The target was a dTDP-4-dehydrorhamnose 3,5-epimerase family protein from Planktophila.

Target sequence: MRIEKLDIDGCFVIEHDVFPDERGLFREWFKASALDSIGISFSVAQANFSVSKKGVIRGLHYSIAPEGQAKLVTCVEGLIIDHLVDIRVGSPTYLEKASVEIDSKSGISVLIATGVAHGFSVPKATSAICYLNSSEYSSKFEKSINPYDIELAVDWGLPQGLTGIISEADSESISFEKAMSENALPGYSVIS

Starting binder, a minibinder of 86 residues: MSEVRVIKRSIDVEFLEDGVYVRQKLYFQRSNGEIFTPEEPIENFLPLSKLSKESKVLKYLVKELRKNGYSEEYIESLRKYVDSRR

Computed backbone of the complex, before any changes:
């Protein structure tokens, strides 16, 4: 298992060993003791699964839950491009971005710190992800910024001619500038 | 379960003394064919400090202007503005 820091404080790429044989493959994607050994504590409160068609964009989402919400994301079928933007007020990596290509065969998972804005795109074919949350989903604390915000400048990586498919809720998300002016951004926390 | 498809992005750039103001209108289409533009505008002020030639924001804006059919003359005016303020 290899763990690399992303340019966003508290965010990591985790590469697990993949063991293929004639029946398919086996890999881990979450091992609490392995994360603990590098000073990362992650308690699973909820696990989610989603399937997304080619051209789908989901994001940019963040949580303002008082207990925080870190996420661990992996791809179990197909390929996604995972996107992180550090919108935490007071962060040493404020407004840094990261993108990680995650396919079902590479053994990649992404650890996303509390308050970091997250989304993904599906550029090639129907894809499936699993992700773990450190706290249960609550609509009261789920917030979003428009996936087409110019300042955050997320390049979703869709092929030329393929338009984005998003939820109506995401289409109505506010700009980063509006979130700042309304004091709606999360604060930076050392408990990521 | 409602999903929408982006069918057009309109990006207007206003050059100011200390940066640019970007106004974006997004045109979406529902599965039933209905077209709408969200009530909340997508607006950003980008100060000169975010518009250096190496900046990710400027590169993104130029790329999106091209993808959405804006002329190279329009894009060049943005580049000239940035160059004149360095």
């Amino acid at each position: 298992m290899r763990i690399e820091k992303l340019d966003i404080d508290g965010c990591f790429v985790i590469e697990h060993d993949v063991f293929p044989d004639e029946r398919g493959l086996f890999r881990e994607w979450f091992k609490a003791s392995a994360l603990d050994s590098i000073g990362i504590s992650f308690s699973v409160a909820q696990a989610n699964f989603s399937v997304s068609k080619k051209g789908v964009i989901r994001g940019l989402h963040y949580s303002i839950a008082p207990e925080g919400q870190a996420k661990l994301v992996t791809c179990v079928e197909g390929l996604i491009i995972d996107h992180l933007v550090d919108i935490r007020v007071g962060s040493p990596t404020y407004l840094e971005k990261a993108s990680v290509e995650i396919d079902s065969k590479s053994g990649i998972s992404v650890l996303i710190a509390t308050g970091v804005a997250h989304g993904f795109s599906v550029p090639k074919a129907t894809s499936a992800i699993c992700y773990l949350n450190s706290s249960e989903y609550s609509s009261k604390f789920e917030k979003s910024i428009n996936p087409y915000d110019i300042e955050l400048a997320v390049d979703w990586g869709l092929p030329q001619g393929l338009t984005g498919i998003i939820s109506e809720a995401d289409s109505e998300s506010i700009s980063f500038e509006k979130a700042m002016s309304e004091n709606a951004l999360p604060g930076y926390s050392v408990i990521s | 379960m409602s999903e929408v498809r982006v069918i057009k992005r309109s990006i207007d750039v206003e050059f100011l003394e200390d940066g640019v103001y970007v106004r974006q209108k997004l045109y979406f289409q529902r599965s039933n064919g209905e077209i709408f533009t969200p009530e909340e505008p997508i607006e950003n002020f980008l100060p000169l400090s975010k518009l250096s030639k190496e900046s990710k924001v400027l590169k993104y804006l130029v790329k999106e202007l091209r993808k959405n059919g804006y002329s190279e003359e329009y894009i060049e005016s943005l580049r000239k503005y940035v160059d004149s303020r360095r």

All structures and binding changes described here came from a computational model judging predicted interfaces, and none was measured.

## Step 1: Positions 42 and 45

In the model, I42L/F45V rendered the binder stickier toward the target. Both positions lay on the binder's fourth strand. I42 had packed against target N146 alone, whereas leucine also reached target Y148 and S175. Leucine branches farther from the backbone than isoleucine, which may have suited this spot. F45 had only grazed target E151 and E177, and the smaller valine grazed just E177.

Elsewhere, binder V22 lost its packing on target I150, and binder N44 lost a hydrogen bond to the I150 backbone. Neither change was tested alone, so the credit belonged to the pair, and this variant became the current lead.

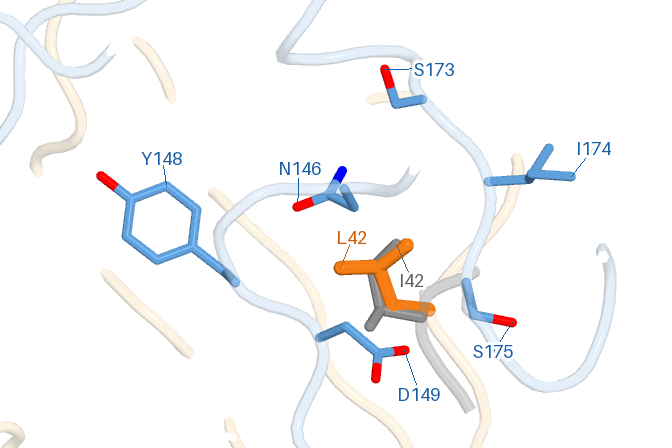
The I42L change, with the old side chain in gray, the new one in orange, and target residues N146, Y148, D149, S173, I174 and S175 in blue. The close-ups each come from a single predicted structure, whose polar contacts are dashed; the discussion ignores those that don't recur across predictions.

## Step 2: Position 5

With R5I installed, the design was predicted to be an equivalent binder to the current lead. On the binder's first strand, R5 had hydrogen bonded to target T163 and packed against I165. Isoleucine, shorter and nonpolar, only brushed target T163, G164 and I165. The arginine's contacts therefore seemed to contribute little, and the change was not kept.

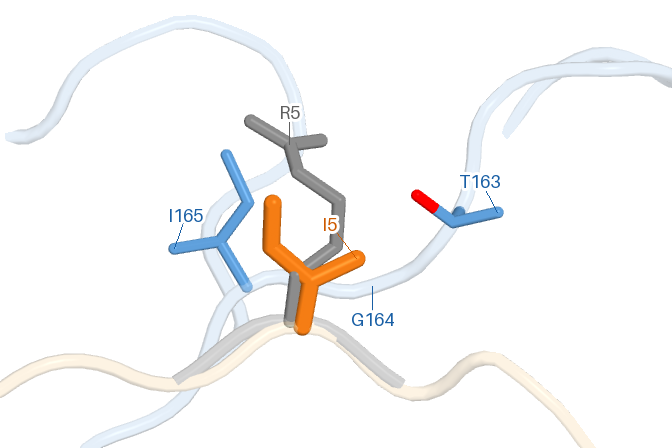
The R5I change beside target T163, G164 and I165.

## Step 3: Position 4

Predicted binding by the V4M variant resembled that of the current lead. V4, also on the first strand, paired its backbone with target I166 and packed against I166 and E168. Methionine preserved the backbone hydrogen bond and the E168 contact but no longer packed on I166. Binder F36 gained packing on target E172, while binder S2 lost its backbone bond to E168. These shifts may have offset one another, and valine stayed.

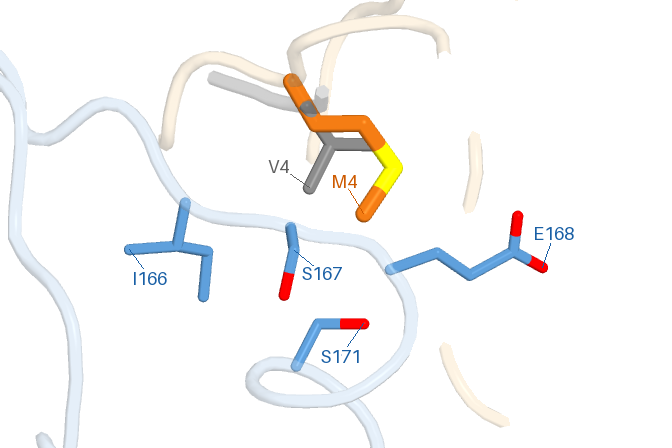
The V4M change beside target I166, S167, E168 and S171.

## Step 4: Positions 40 and 42

In the event of E40A/L42A, affinity for the target was expected to fall sharply. Binder E40, in a loop, had been only loosely in touch with target K178, and the alanine there made a backbone hydrogen bond to target N146. At position 42, alanine lost all of leucine's packing on target N146, Y148 and S175.

The binder's E43 and N44 also lost hydrogen bonds to target S175 and D149, and its F36 came off E168. New packing by binder V22, P41 and Y60 did not compensate. Removing the leucine was the likelier cause, since a methyl group cannot fill the same space, but it was not isolated. The pair was discarded.

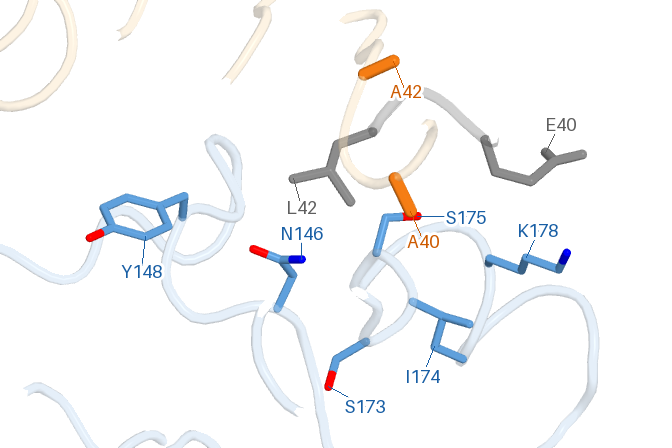
The E40A/L42A changes beside target N146, Y148, S173, I174, S175 and K178.

## Step 5: Position 12

Computed binding placed D12E level with the current lead. Neither aspartate nor glutamate at this first-strand position made a steady contact with the target, and the change preserved the negative charge. Binder L42 lost its packing on target Y148 without evident cost. Aspartate was retained.

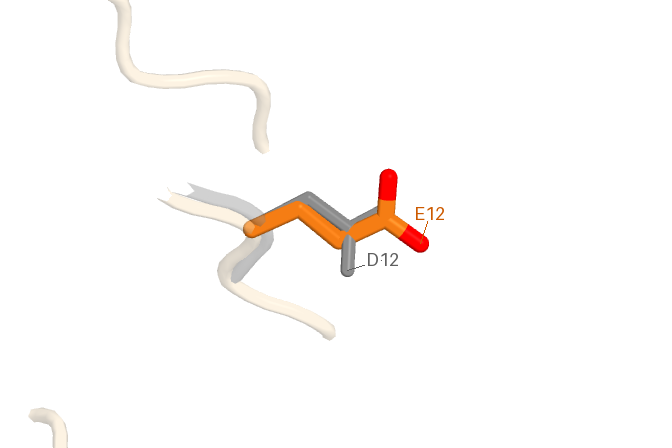
The D12E change, with no target residue near enough to be drawn.

## Step 6: Positions 2 and 56

S2R/K56R left the modelled binder no more or less sticky toward the target. S2, in the binder's N-terminal loop, had hydrogen bonded to target E168 through both backbone and side chain, and arginine kept only the backbone bond. On the binder's first helix, K56 had no steady partner, while R56 formed a salt bridge with target E96. A gain and a loss might have cancelled, or both might have been minor. Neither change was adopted.

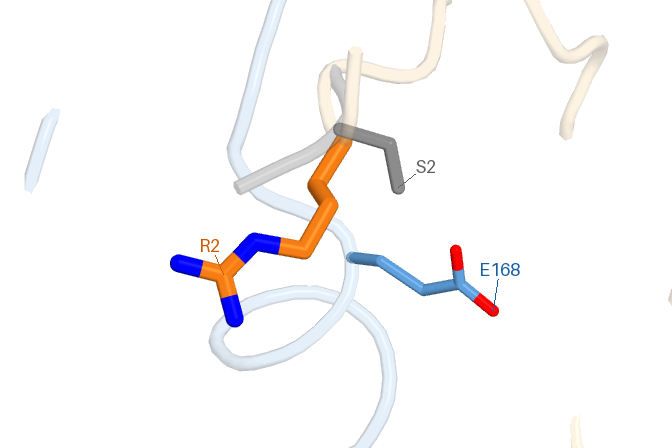
The S2R change beside target E168.

## Step 7: Positions 7 and 56

Carrying I7V/K56R, the design was expected to bind as well as the current lead. Position 7, on the binder's first strand, made no steady target contact as either isoleucine or valine. This time R56 formed no salt bridge and merely skimmed target K97 and A153, suggesting that its long, flexible side chain had no settled partner. The current lead stood.

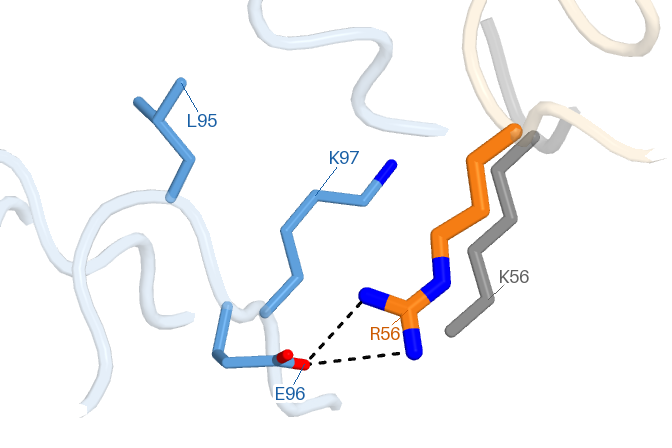
The K56R change beside target L95, E96 and K97.

## Step 8: Position 56

Modelled binding by the single K56R variant matched that of the current lead. Where the binder's lysine had made no steady contact, arginine again bridged to target E96. With the change isolated, the new salt bridge brought no predicted benefit. Surface charge pairs often yield little, because both partners give up favorable interactions with water. Lysine stayed.

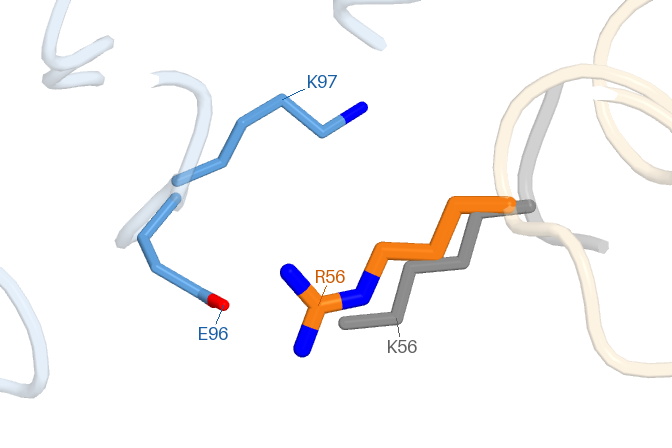
The K56R change beside target E96 and K97.

## Step 9: Positions 2 and 40

With S2Q/E40I, affinity was predicted to stay put. Like arginine, glutamine at binder position 2 kept the backbone bond to target E168 and lost serine's side-chain bond. Isoleucine at loop position 40 gave up the faint contact with target K178, and binder N44 regained its hydrogen bond to the target's I150 backbone.

The pair was not kept. Still, the apparent dispensability of E40 supported the inference that L42A had been the costly change in step 4.

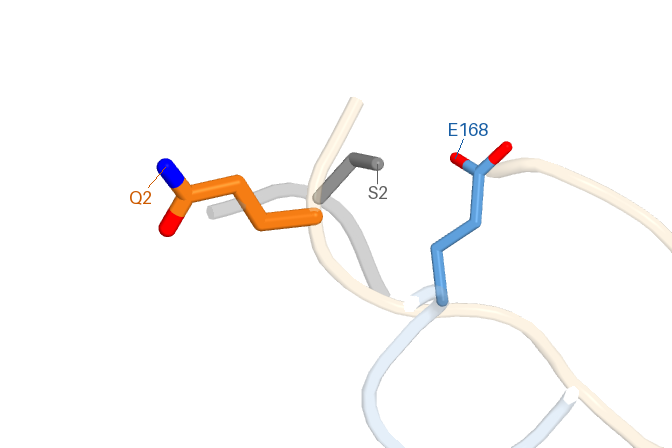
The S2Q change beside target E168.

## Step 10: Position 6

The binding prediction placed V6L above the current lead. On the binder's first strand, leucine made the same contacts as valine, packing on target Y148 and forming a backbone hydrogen bond with G164. The differences lay around it: binder F28 gained packing on Y148, while binder L42 lost Y148 and binder Y60 lost target V154.

The extra carbon may have tightened the hydrophobic cluster around the tyrosine ring, although the contacts alone did not establish this. V6L was carried forward, joining I42L/F45V in the current lead.

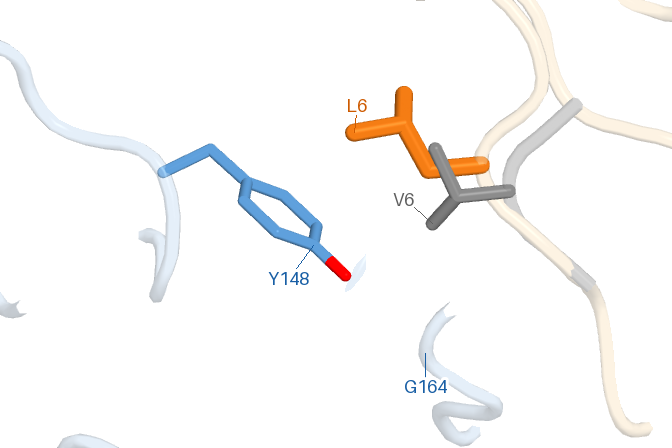
The V6L change beside target Y148 and G164.

## Step 11: Positions 28 and 46

F28T/L46E made the binder far less sticky toward the target in the model. F28, on the binder's second strand, had packed against target Y148, I166 and S171. L46, on its fourth strand, had packed against target E151. Neither replacement made a steady contact, and small gains at binder L6 and Y60 did not make up the difference.

Threonine brought a polar group into a largely hydrophobic patch, and glutamate put a negative charge near the target's E151, D149 and their acidic loop. Either could have been responsible, and both were discarded.

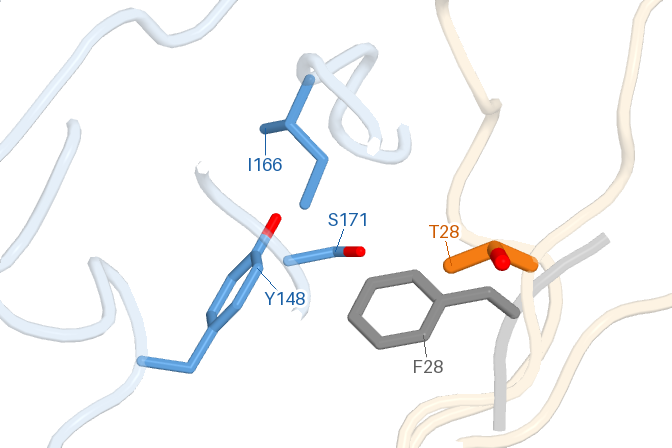
The F28T change beside target Y148, I166 and S171.

## Step 12: Positions 5 and 61

With R5P/L61V in place, the design was predicted to be an inferior binder. Proline reduced R5's packing on target I165 to light contact with T163, G164 and I165. On the binder's first helix, valine hardly reached target I150, which L61 had packed against. Binder V45 also lost a backbone bond to target E177 and binder V57 came off E151, while binder V22, P38 and E40 gained packing.

Since isoleucine had been tolerated at position 5, losing arginine was an unlikely explanation. Proline may instead have strained the strand, or the shorter valine may have left I150 poorly covered. The current lead was unchanged.

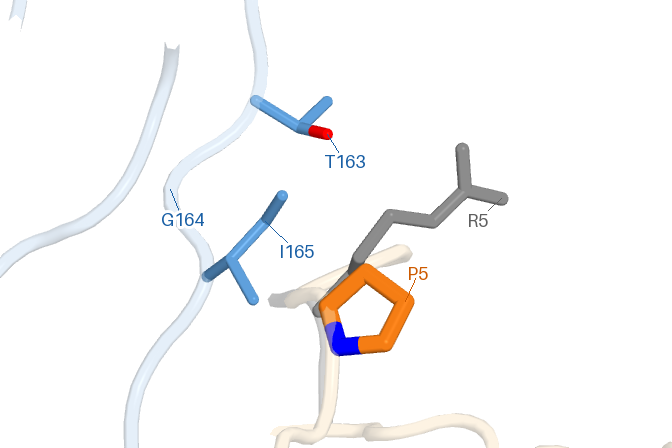
The R5P change beside target T163, G164 and I165.

## Step 13: Positions 26 and 61

Predicted binding by the L26Y/L61F variant trailed that of the current lead by a wide margin. On the binder's second strand, Y26 kept leucine's packing on target Y148 and added a hydrogen bond to its backbone, while binder R9 lost its own bond to that backbone. F61 still packed on target I150, and binder L46 joined it there.

These contacts did not explain so large a drop. Two aromatic rings may have crowded sites that suited leucine, but their separate effects were unknown. Both leucines stayed.

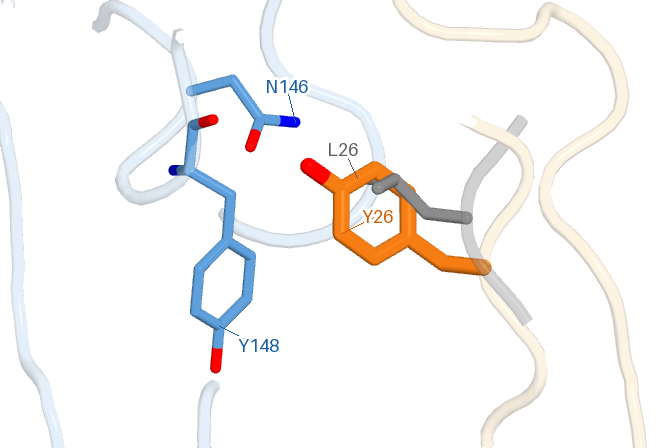
The L26Y change beside target N146 and Y148.

## Step 14: Position 2

Given S2R alone, affinity was expected to hold steady. In the current lead, binder S2 engaged target E168 only through its backbone, and arginine did the same. Despite its positive charge, it formed no salt bridge with the glutamate, perhaps because this terminal position was exposed and mobile. Serine remained.

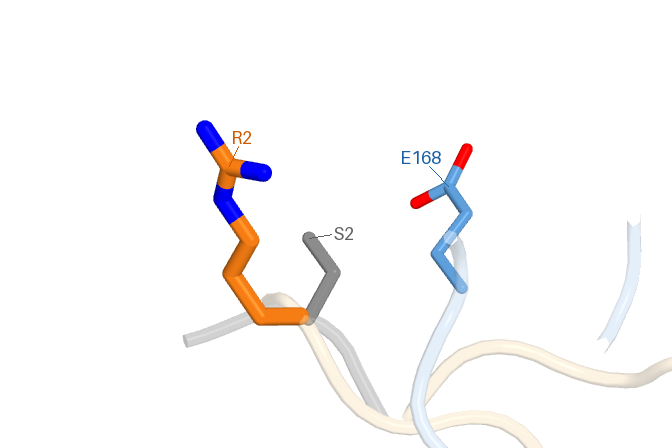
The S2R change beside target E168.

## Step 15: Positions 2 and 56

Computed binding put S2R/K56R, now tested alongside L6, on a par with the current lead. Binder R2 preserved the backbone bond to target E168, and R56 reached target E96 with a salt bridge that lysine had not made. As in step 6, the two arginines offered no modelled advantage and were not kept.

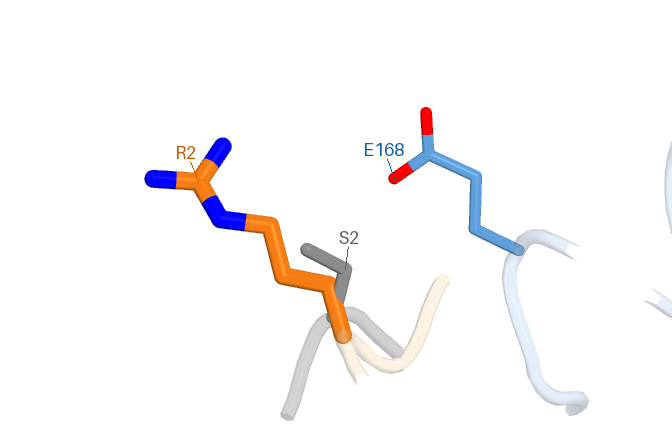
The S2R change beside target E168.

## Step 16: Position 56

K56R by itself left the binder's predicted stickiness unchanged. The lysine had no steady contact, and arginine only brushed target K97 and A153. Across the variants, the outcome had been the same whether or not the bridge to target E96 formed, which marked this helix position as peripheral. The current lead kept K56.

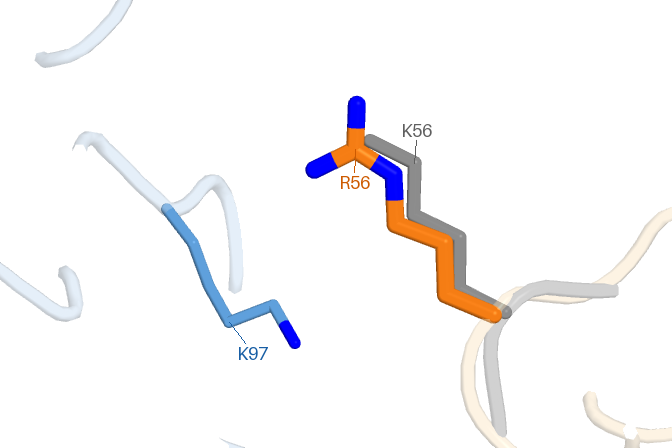
The K56R change beside target K97.

## Step 17: Position 50

With K50L installed, the design was modelled as an equally good binder. K50, in a binder loop, had both packed against target E151 and formed a salt bridge with it. Leucine kept the packing without the charge pair. The hydrocarbon part of the lysine may thus have been the useful part, or the position may have mattered little. The change was not adopted.

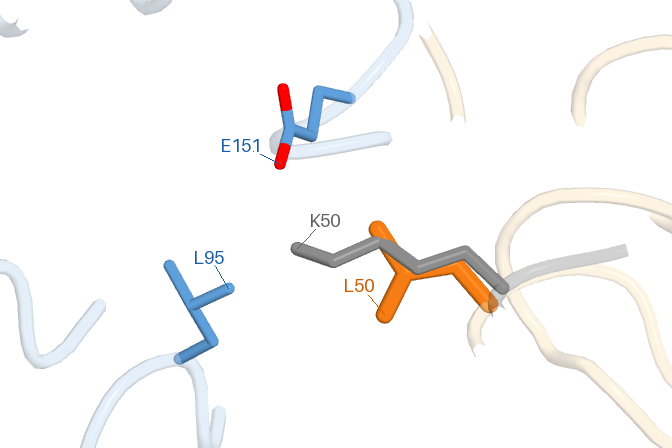
The K50L change beside target L95 and E151.

## Step 18: Positions 6 and 28

Predicted binding by the L6V/F28V variant was similar to that of the current lead. Binder V6 kept the contacts with target Y148 and G164 and added packing on I166. V28 lost phenylalanine's packing on Y148 and I166 and only grazed S171. Binder P38 and Y60 gained packing on target S171 and V154, while binder R9, Q24 and V45 lost contacts with Y148, I150 and E177, respectively.

This pair undid V6L and removed a well-packed ring without a clear penalty, which the contacts did not fully explain. V6 and P38 may have covered some of the vacated surface. F28 thus appeared replaceable in this setting, so the drop in step 11 more plausibly reflected threonine's polarity or L46E. The pair was not kept.

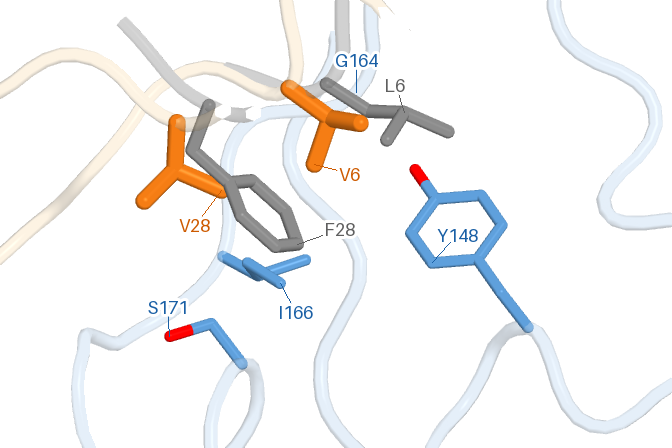
The L6V/F28V changes beside target Y148, G164, I166 and S171.

## The final design and what the target wanted

The best design overall carried V6L/I42L/F45V. It was predicted to bind better than the starting binder, and its interface was modelled with confidence.

Final sequence: MSEVRLIKRSIDVEFLEDGVYVRQKLYFQRSNGEIFTPEEPLENVLPLSKLSKESKVLKYLVKELRKNGYSEEYIESLRKYVDSRR

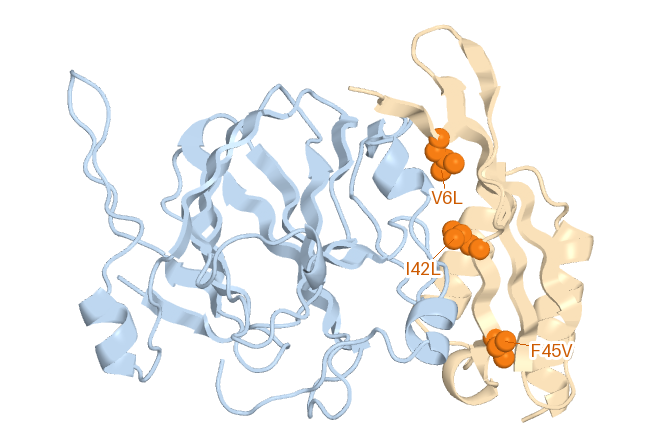
The whole final complex, with the target in pale blue, the binder in pale orange and the side chains that differ from the start as orange spheres.

The predictions favored backbone pairing combined with well-fitted hydrophobic packing. Binder positions 2, 4 and 6 hydrogen bonded through their backbones to target E168, I166 and G164, and positions 43 and 45 used theirs to engage S175 and E177. Target Y148 gathered binder L6, R9, L26 and F28 around it, while target I150 was covered by binder Q24, Y60 and L61.

Leucine was the favored side chain at binder position 42, against target N146 and S175, and at position 6 when F28 was present. It was also the safest choice at 26, 46 and 61, although those positions were changed only in pairs. Position 28 accepted a nonpolar residue, either phenylalanine or, alongside V6, valine. Valine served at 45, and valine or methionine at 4.

Binder positions 2, 7, 12, 40, 50 and 56 tolerated substitution, and adding a salt bridge at 56 or removing one at 50 left predicted binding about the same. The binder's other salt bridges, from E3, R30 and K63 to target K53, E168 and D155, went untested. The predictions argued against combinations that cut position 42 to alanine, put polar or acidic residues at 28 and 46, paired a strand proline at 5 with a shorter side chain at 61, or placed aromatic rings at both 26 and 61.